User: The target is gacR, a Rho GTPase-activating protein from Dictyostelium discoideum, possibly just one domain of it: MALSTITEREKSDIPMIIDKSIQFLLLEENITQEGIFRVSPNQKQLTDLKNNVNAGYITTLDGIDDAHLISSFVKAFLREMPIPLFTFDLYHSLVDCVINEEKYDCDKIKISNAIVLVLQKLPKPNFLLAKSLISLLWKISTKSSQNKMTTSNLAVTVAPNVLYPKLLDIRSLTNANATIEFIISNFNNIF

The starting nanobody is: EVQLVESGGGVVQPGGSLRLSCAASGFTFRKYWMSWVRQAPGKGPEWVSFIDPKGSETFYADSVKGRFTISRDNSKNTLYLQMNSLRPEDTALYYCATDHFSFGTKKSSSQGTLVTVSS

Computed backbone of the complex, before any changes:
Amino acid sequence: MALSTITEREKSDIPMIIDKSIQFLLLEENITQEGIFRVSPNQKQLTDLKNNVNAGYITTLDGIDDAHLISSFVKAFLREMPIPLFTFDLYHSLVDCVINEEKYDCDKIKISNAIVLVLQKLPKPNFLLAKSLISLLWKISTKSSQNKMTTSNLAVTVAPNVLYPKLLDIRSLTNANATIEFIISNFNNIF
Amino acid sequence: EVQLVESGGGVVQPGGSLRLSCAASGFTFRKYWMSWVRQAPGKGPEWVSFIDPKGSETFYADSVKGRFTISRDNSKNTLYLQMNSLRPEDTALYYCATDHFSFGTKKSSSQGTLVTVSS
Repeated sequence: MALSTITEREKSDIPMIIDKSIQFLLLEENITQEGIFRVSPNQKQLTDLKNNVNAGYITTLDGIDDAHLISSFVKAFLREMPIPLFTFDLYHSLVDCVINEEKYDCDKIKISNAIVLVLQKLPKPNFLLAKSLISLLWKISTKSSQNKMTTSNLAVTVAPNVLYPKLLDIRSLTNANATIEFIISNFNNIF
Repeated sequence: EVQLVESGGGVVQPGGSLRLSCAASGFTFRKYWMSWVRQAPGKGPEWVSFIDPKGSETFYADSVKGRFTISRDNSKNTLYLQMNSLRPEDTALYYCATDHFSFGTKKSSSQGTLVTVSS
């Protein structure tokens, strides 16, 4: 189901279950979890959670206190959207900002400003969800001495779920990782 | 009901100092990241600073780094911004924000506190 369809039905800015998932992960006890967004949960529990959410049996996260389950659920939600969070249409524009850094004199403020212009083309639900997700990932990275999750580590595990082209490219994964790492690292300049 | 009440703004000459306060109520203040945001006349909002729930990590926009200090007192549910070496470009309405509301959902209403830096 398209992101805009969910937000219109719920009369919300982003899907409520994802909003609740991000709020749960922002709590101190969760943001400091070693390997957050990298450690795999019990796969049966993840499958059950996904099925119960899709069937409408679960509309809240009450009674779930496993950060690795919830972070994996967020990644699965993002991957299973019919169009990636950053969309197919903007893939090359976003990647070009980061990969062709000499176009911007290797100046991360100029690169960030170029990314801002590209992100203005996102549908509103996509932009608001991206802002919420990247804010969370940036905050996780500020606790890397405890959770061991740097911006690079977070990009490796998250980028494949949110930024990919419609047609395969030999460098697509590397380009997406670098682009998402830049966006996380420069959250405060971009959002 | 969540309430954030800013205070401490005023008119100051360039090079001066002000300390802003944000009194929070209606949620468990100590559990959430807090931030300062400012909006200059005719411009969009600009993030200024973040502080984590325990007050152990602080972060600043490049434009204010070294001049502004964010802090919090969890026993008083109060957020602070110490602003030193103020410049005319710091003139703005300053308001606080909380991660208690997710970005992109209903936000609490806050009025902000006006800082004017002019000679």

How does it sit on the target?

Model: Every structure and effect on binding described here is computed rather than measured. Numbering runs sequentially along each chain, with no antibody scheme.

The binder's W33, W47, F50 and F59 cover a helical patch formed by the target's W138, K139, T142, F187 and N188. Binder D99 and D52 form salt bridges with target K139 and K143, respectively. In the binder's CDR3 loop, S102 hydrogen-bonds to target D19, and F103 rests against target K131.

User: What does K31->M + F101->L + G104->R do?

Model: This trial is predicted to be about neutral, so the starting design remains the current lead. The original residues only graze the target's L27, Q23 and D13, respectively. The variant has no reliable pose, so contacts cannot explain the result.

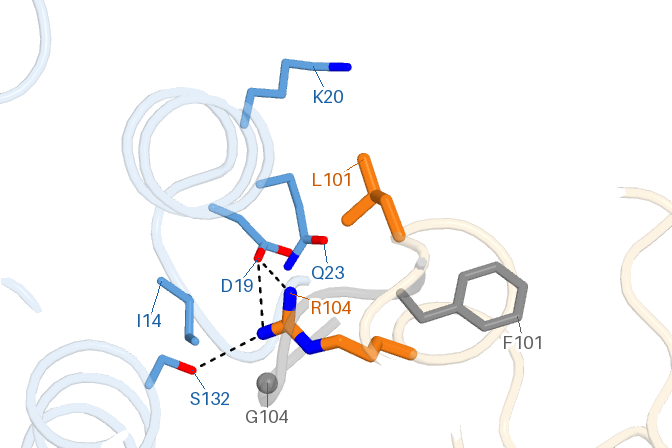
G104->R and F101->L near target I14, D19 and Q23, with the old binder overlaid on the new pose, old side chains in gray, new ones in orange and target residues in blue. Dashes in these pictures mark polar contacts in a single prediction; the text follows the consensus of the predictions, so the two can differ.

User: And P53->S + F101->Y + F103->L?

Model: The modelled interaction gets slightly stronger, and this becomes the current lead. Binder P53 hardly reaches target E28, whereas S53 lies against it and forms a hydrogen bond, which proline cannot donate. Binder Y101, like the phenylalanine, only brushes target Q23, and position 103 moves from target K131 to S132. Binder K31 also settles against target L27. The hydrogen bond may help, but no single substitution can be credited.

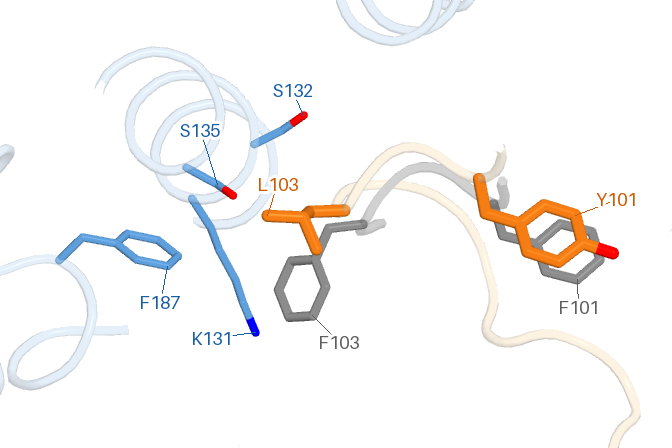
F103->L and F101->Y, with target K131, S132, S135 and F187.

User: What about Y32->R + S53->P + L103->F?

Model: That is a far poorer predicted binder, and it is dropped. In the current lead, Y32 leans on target L27, S53 bonds to target E28, and L103 meets target S132. Disturbing these contacts could be costly, but the variant cannot be placed with confidence.

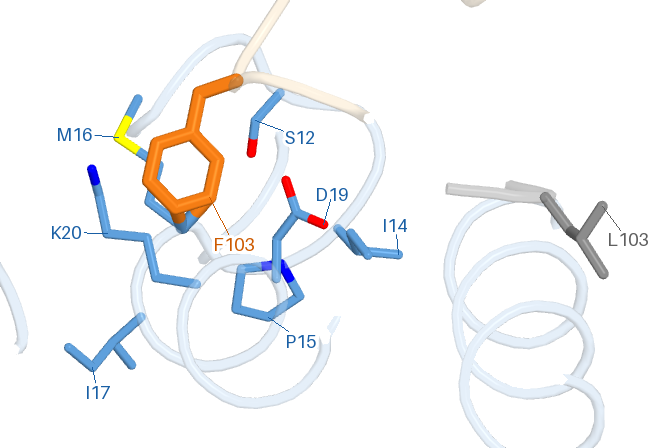
L103->F near target S12, I14 and D19, with the old binder overlaid on the new pose.

User: How does H100->N fare?

Model: It is predicted to weaken binding greatly, so histidine stays. Binder H100 makes a backbone hydrogen bond to target Q23. Asparagine has the same backbone, yet yields no dependable pose, which suggests that the side chain also matters, perhaps in shaping the loop.

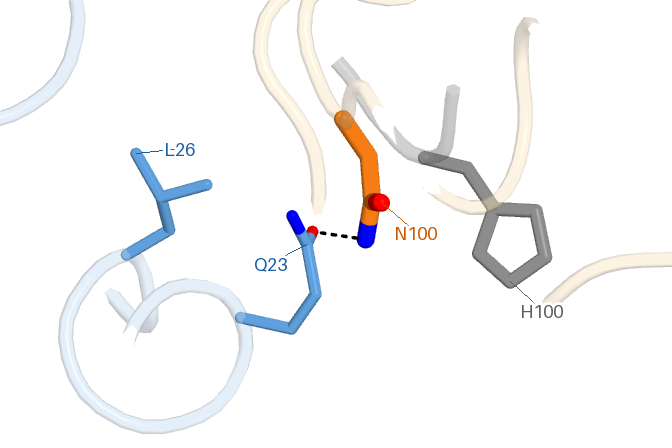
H100->N near target Q23 and L26, with the old binder superimposed on the new pose.

User: What happens with S53->P + F59->W + L103->F?

Model: By the model, this variant is less likely to bind, and the current lead stands. Binder F59 sits against target W138 and T142, where tryptophan might be too bulky. However, the pose is uncertain, and the residues contacting target E28 and S132 change too, so the cause remains open.

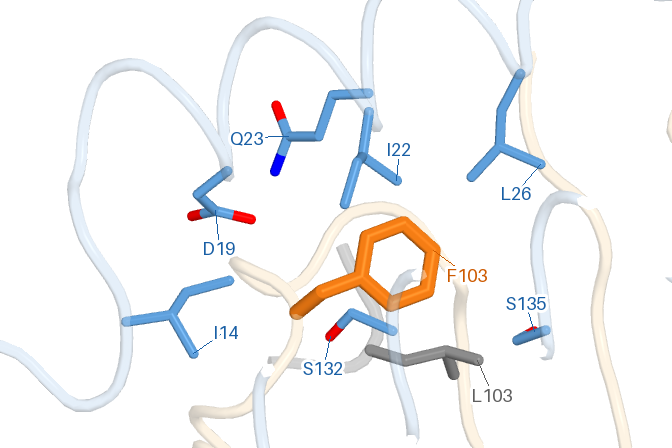
L103->F, with target I14, D19, I22 and S132 among the residues shown.

User: And S53->P + Y101->R + L103->F?

Model: The modelled interaction gets much weaker, so none of these is kept. Binder Y101 has little contact with target Q23 to lose, and no trustworthy pose shows where arginine goes. All the trials restoring binder P53 and F103 together lose ground, but each carries a third substitution that may contribute.

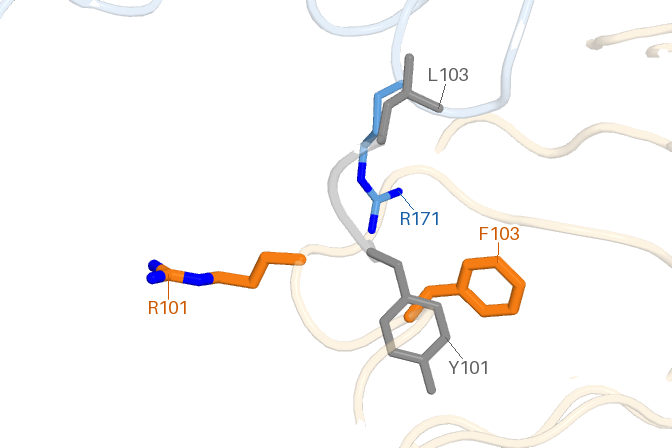
L103->F and Y101->R, with target R171 and the old binder overlaid on the new pose.

User: What does H100->W do?

Model: It is predicted to be strongly deleterious, leaving the current lead unchanged. With no settled pose, the fate of the backbone bond to target Q23 is unknown. The fused rings may be too large for this part of the loop.

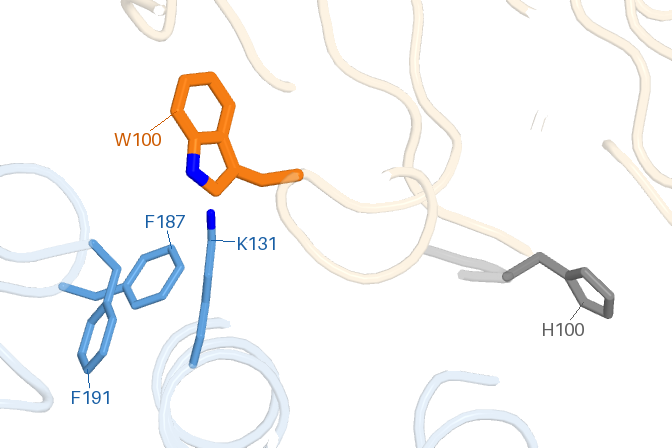
H100->W near target K131, F187 and F191, with the old binder superimposed on the new pose.

User: And H100->Y?

Model: This is a better predicted binder and becomes the current lead. Binder Y100 keeps histidine's backbone hydrogen bond to target Q23, so the contacts do not explain the gain. Given the asparagine and tryptophan results, a single aromatic ring may fit best here.

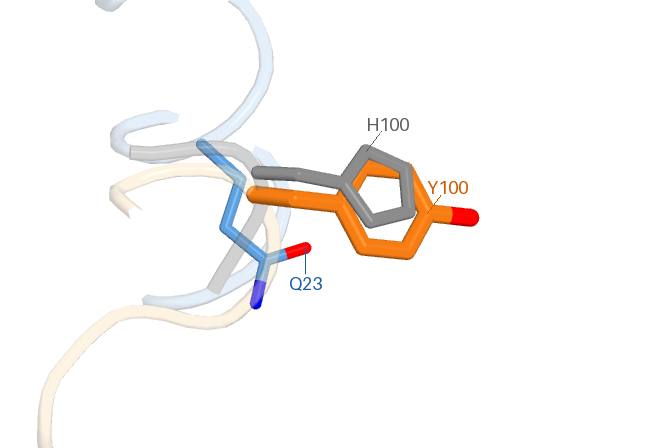
H100->Y beside target Q23.

User: How about W33->M?

Model: Predicted binding weakens sharply, so tryptophan is retained. In the current lead, W33 nestles against the target's I31, W138 and K139. The methionine variant has no convincing pose; a thin, flexible chain probably cannot replace that broad, rigid surface.

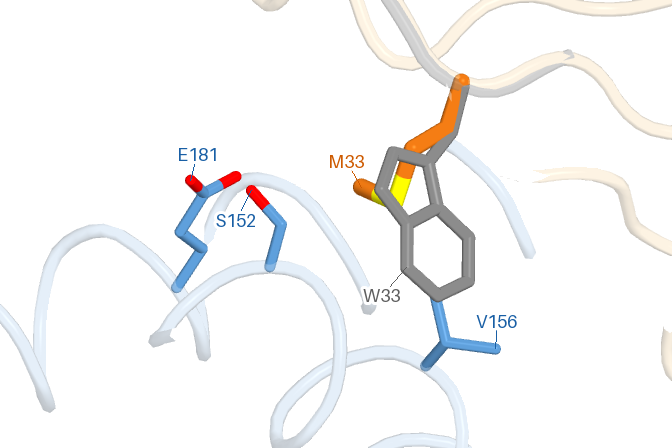
W33->M near target S152, V156 and E181, with the old binder overlaid on the new pose.

User: What comes of F50->V?

Model: The substitution is predicted to be roughly neutral and is not carried forward. Binder F50 touches target W138, K139 and F187, while valine reaches only W138. Binder D99 and L103 also lose contact with target L26 and S132, respectively. New contacts may compensate: binder W33, K54 and T105 pick up target T142, E28 and S12, in that order.

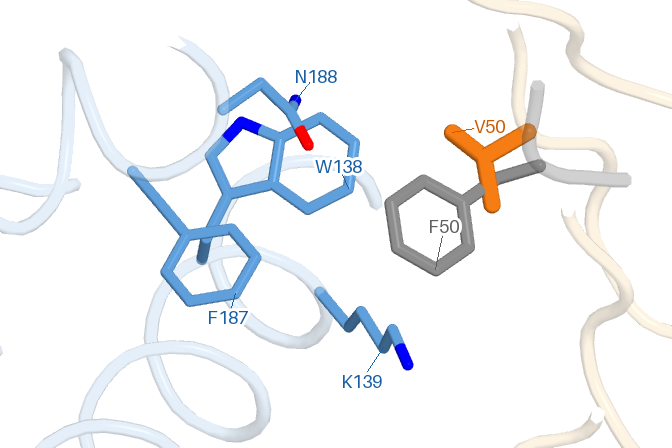
F50->V, with target W138, K139, F187 and N188.

User: And E57->Y?

Model: The model makes this variant much less likely to bind, so glutamate stays. Binder E57 only skims target T142 and K143, and the variant's placement is unreliable, so direct contacts explain little. A negative charge may be useful near that lysine, or the ring may not fit.

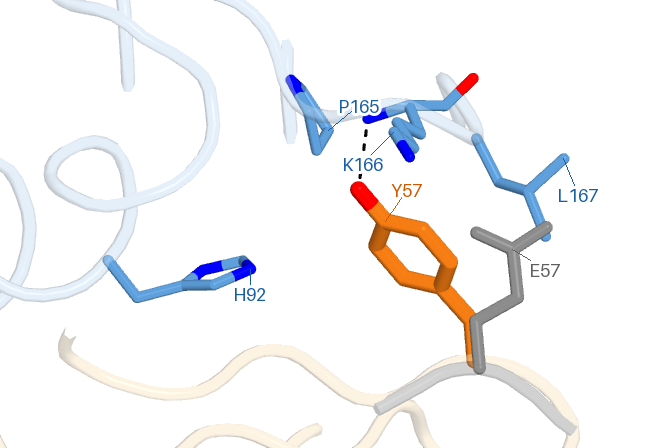
E57->Y near target H92, P165, K166 and L167, with the old binder superimposed on the new pose.

User: What about F50->W?

Model: It is predicted to strengthen binding and joins the current lead. Binder W50 still lies against target W138 and K139, and trades contact with target F187 for a hydrogen bond to N188. Tryptophan has a ring NH that phenylalanine and valine lack, which plausibly explains its advantage. The gain comes even though binder Y100 loses its bond to target Q23 and binder L103 leaves target S132.

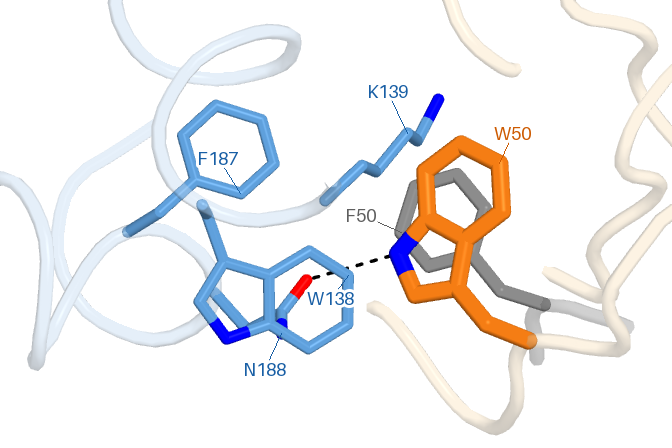
F50->W, with target W138, K139, F187 and N188.

User: How does K31->V + L103->K + K106->M do?

Model: It gives a much poorer predicted binder and is set aside. Binder V31 preserves the contact with target L27, and position 106 has no stable contact either way. In the current lead, L103 sits against target I14, D19 and L128, with a backbone hydrogen bond to D19. Lysine instead ends up near the target's K131, bringing like charges together.

The pose shifts. Binder D99 loses target L26 and its salt bridge to K139, binder Y32 leaves target L27, and binder D52 approaches the similarly charged target E28. A new hydrogen bond from binder W47 to the backbone of target N188 and a salt bridge from binder E57 to target K143 apparently do not compensate. L103->K is the likeliest cause, though it is not tested alone.

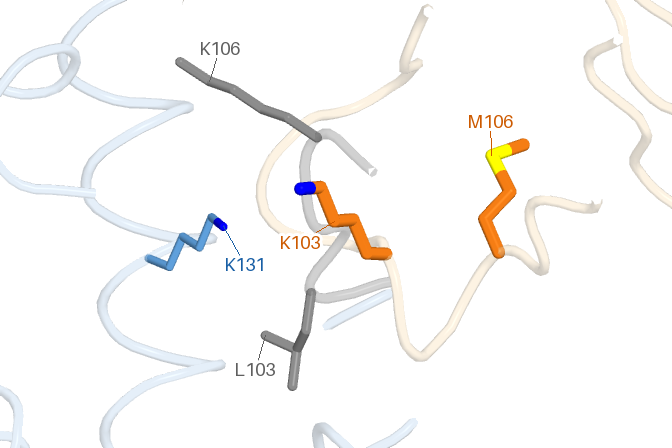
L103->K and K106->M, with target K131 and the old binder overlaid on the new pose.

User: And G104->W?

Model: Modelled binding is essentially unchanged, so glycine remains. Binder G104 has no lasting target contact, whereas tryptophan spreads over target S12, D13, I14 and D19 and hydrogen-bonds to D19. Binder Y100 regains its bond to target Q23, and binder L103 swaps target I14 for I22. Binder D52 also nears target E28, where repulsion may offset the gains. More contact need not mean better predicted binding.

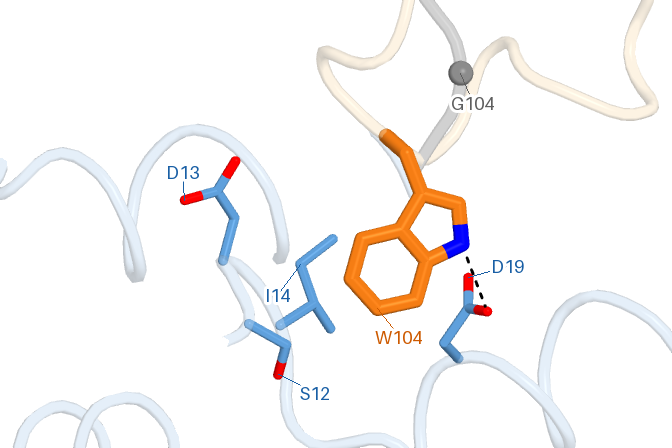
G104->W, with target S12, D13, I14 and D19.

User: Which design ranks highest overall?

Model: The one carrying F50->W + P53->S + H100->Y + F101->Y + F103->L. It is a far better predicted binder than the start, with moderate confidence in its modelled interface.

Its sequence is: EVQLVESGGGVVQPGGSLRLSCAASGFTFRKYWMSWVRQAPGKGPEWVSWIDSKGSETFYADSVKGRFTISRDNSKNTLYLQMNSLRPEDTALYYCATDYYSLGTKKSSSQGTLVTVSS

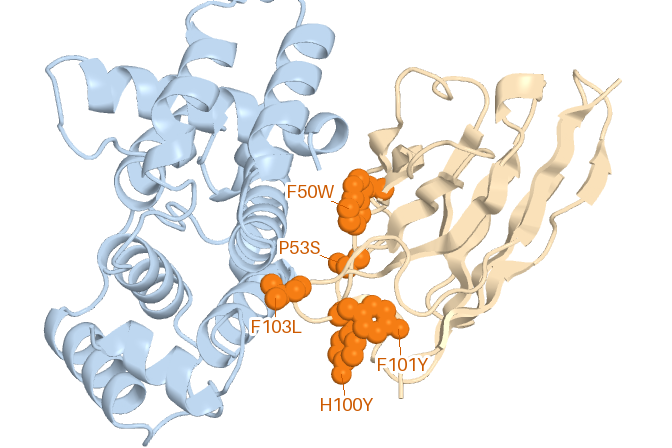
The whole final complex, with the target in pale blue, the binder in pale orange and side chains that differ from the start as orange spheres.

User: What does this target want from a binder?

Model: The predictions favor aromatic binder residues around target W138, K139 and N188: W33, W47, F59 and a hydrogen-bonding tryptophan at 50. Acidic binder D52 and D99 pair with target K143 and K139, though neither is varied. Binder K31 and Y32 cover target L27, binder Y101 and S102 bond to target Q23 and D19, and binder L103 offers a nonpolar side chain to target I14 and L128. Tyrosine is preferred at binder position 100, while S53, Y101 and L103 are supported only as a group.

In the binder, the predictions disfavor methionine at 33, tyrosine at 57, asparagine or tryptophan at 100 and, less certainly, a positive charge at 103.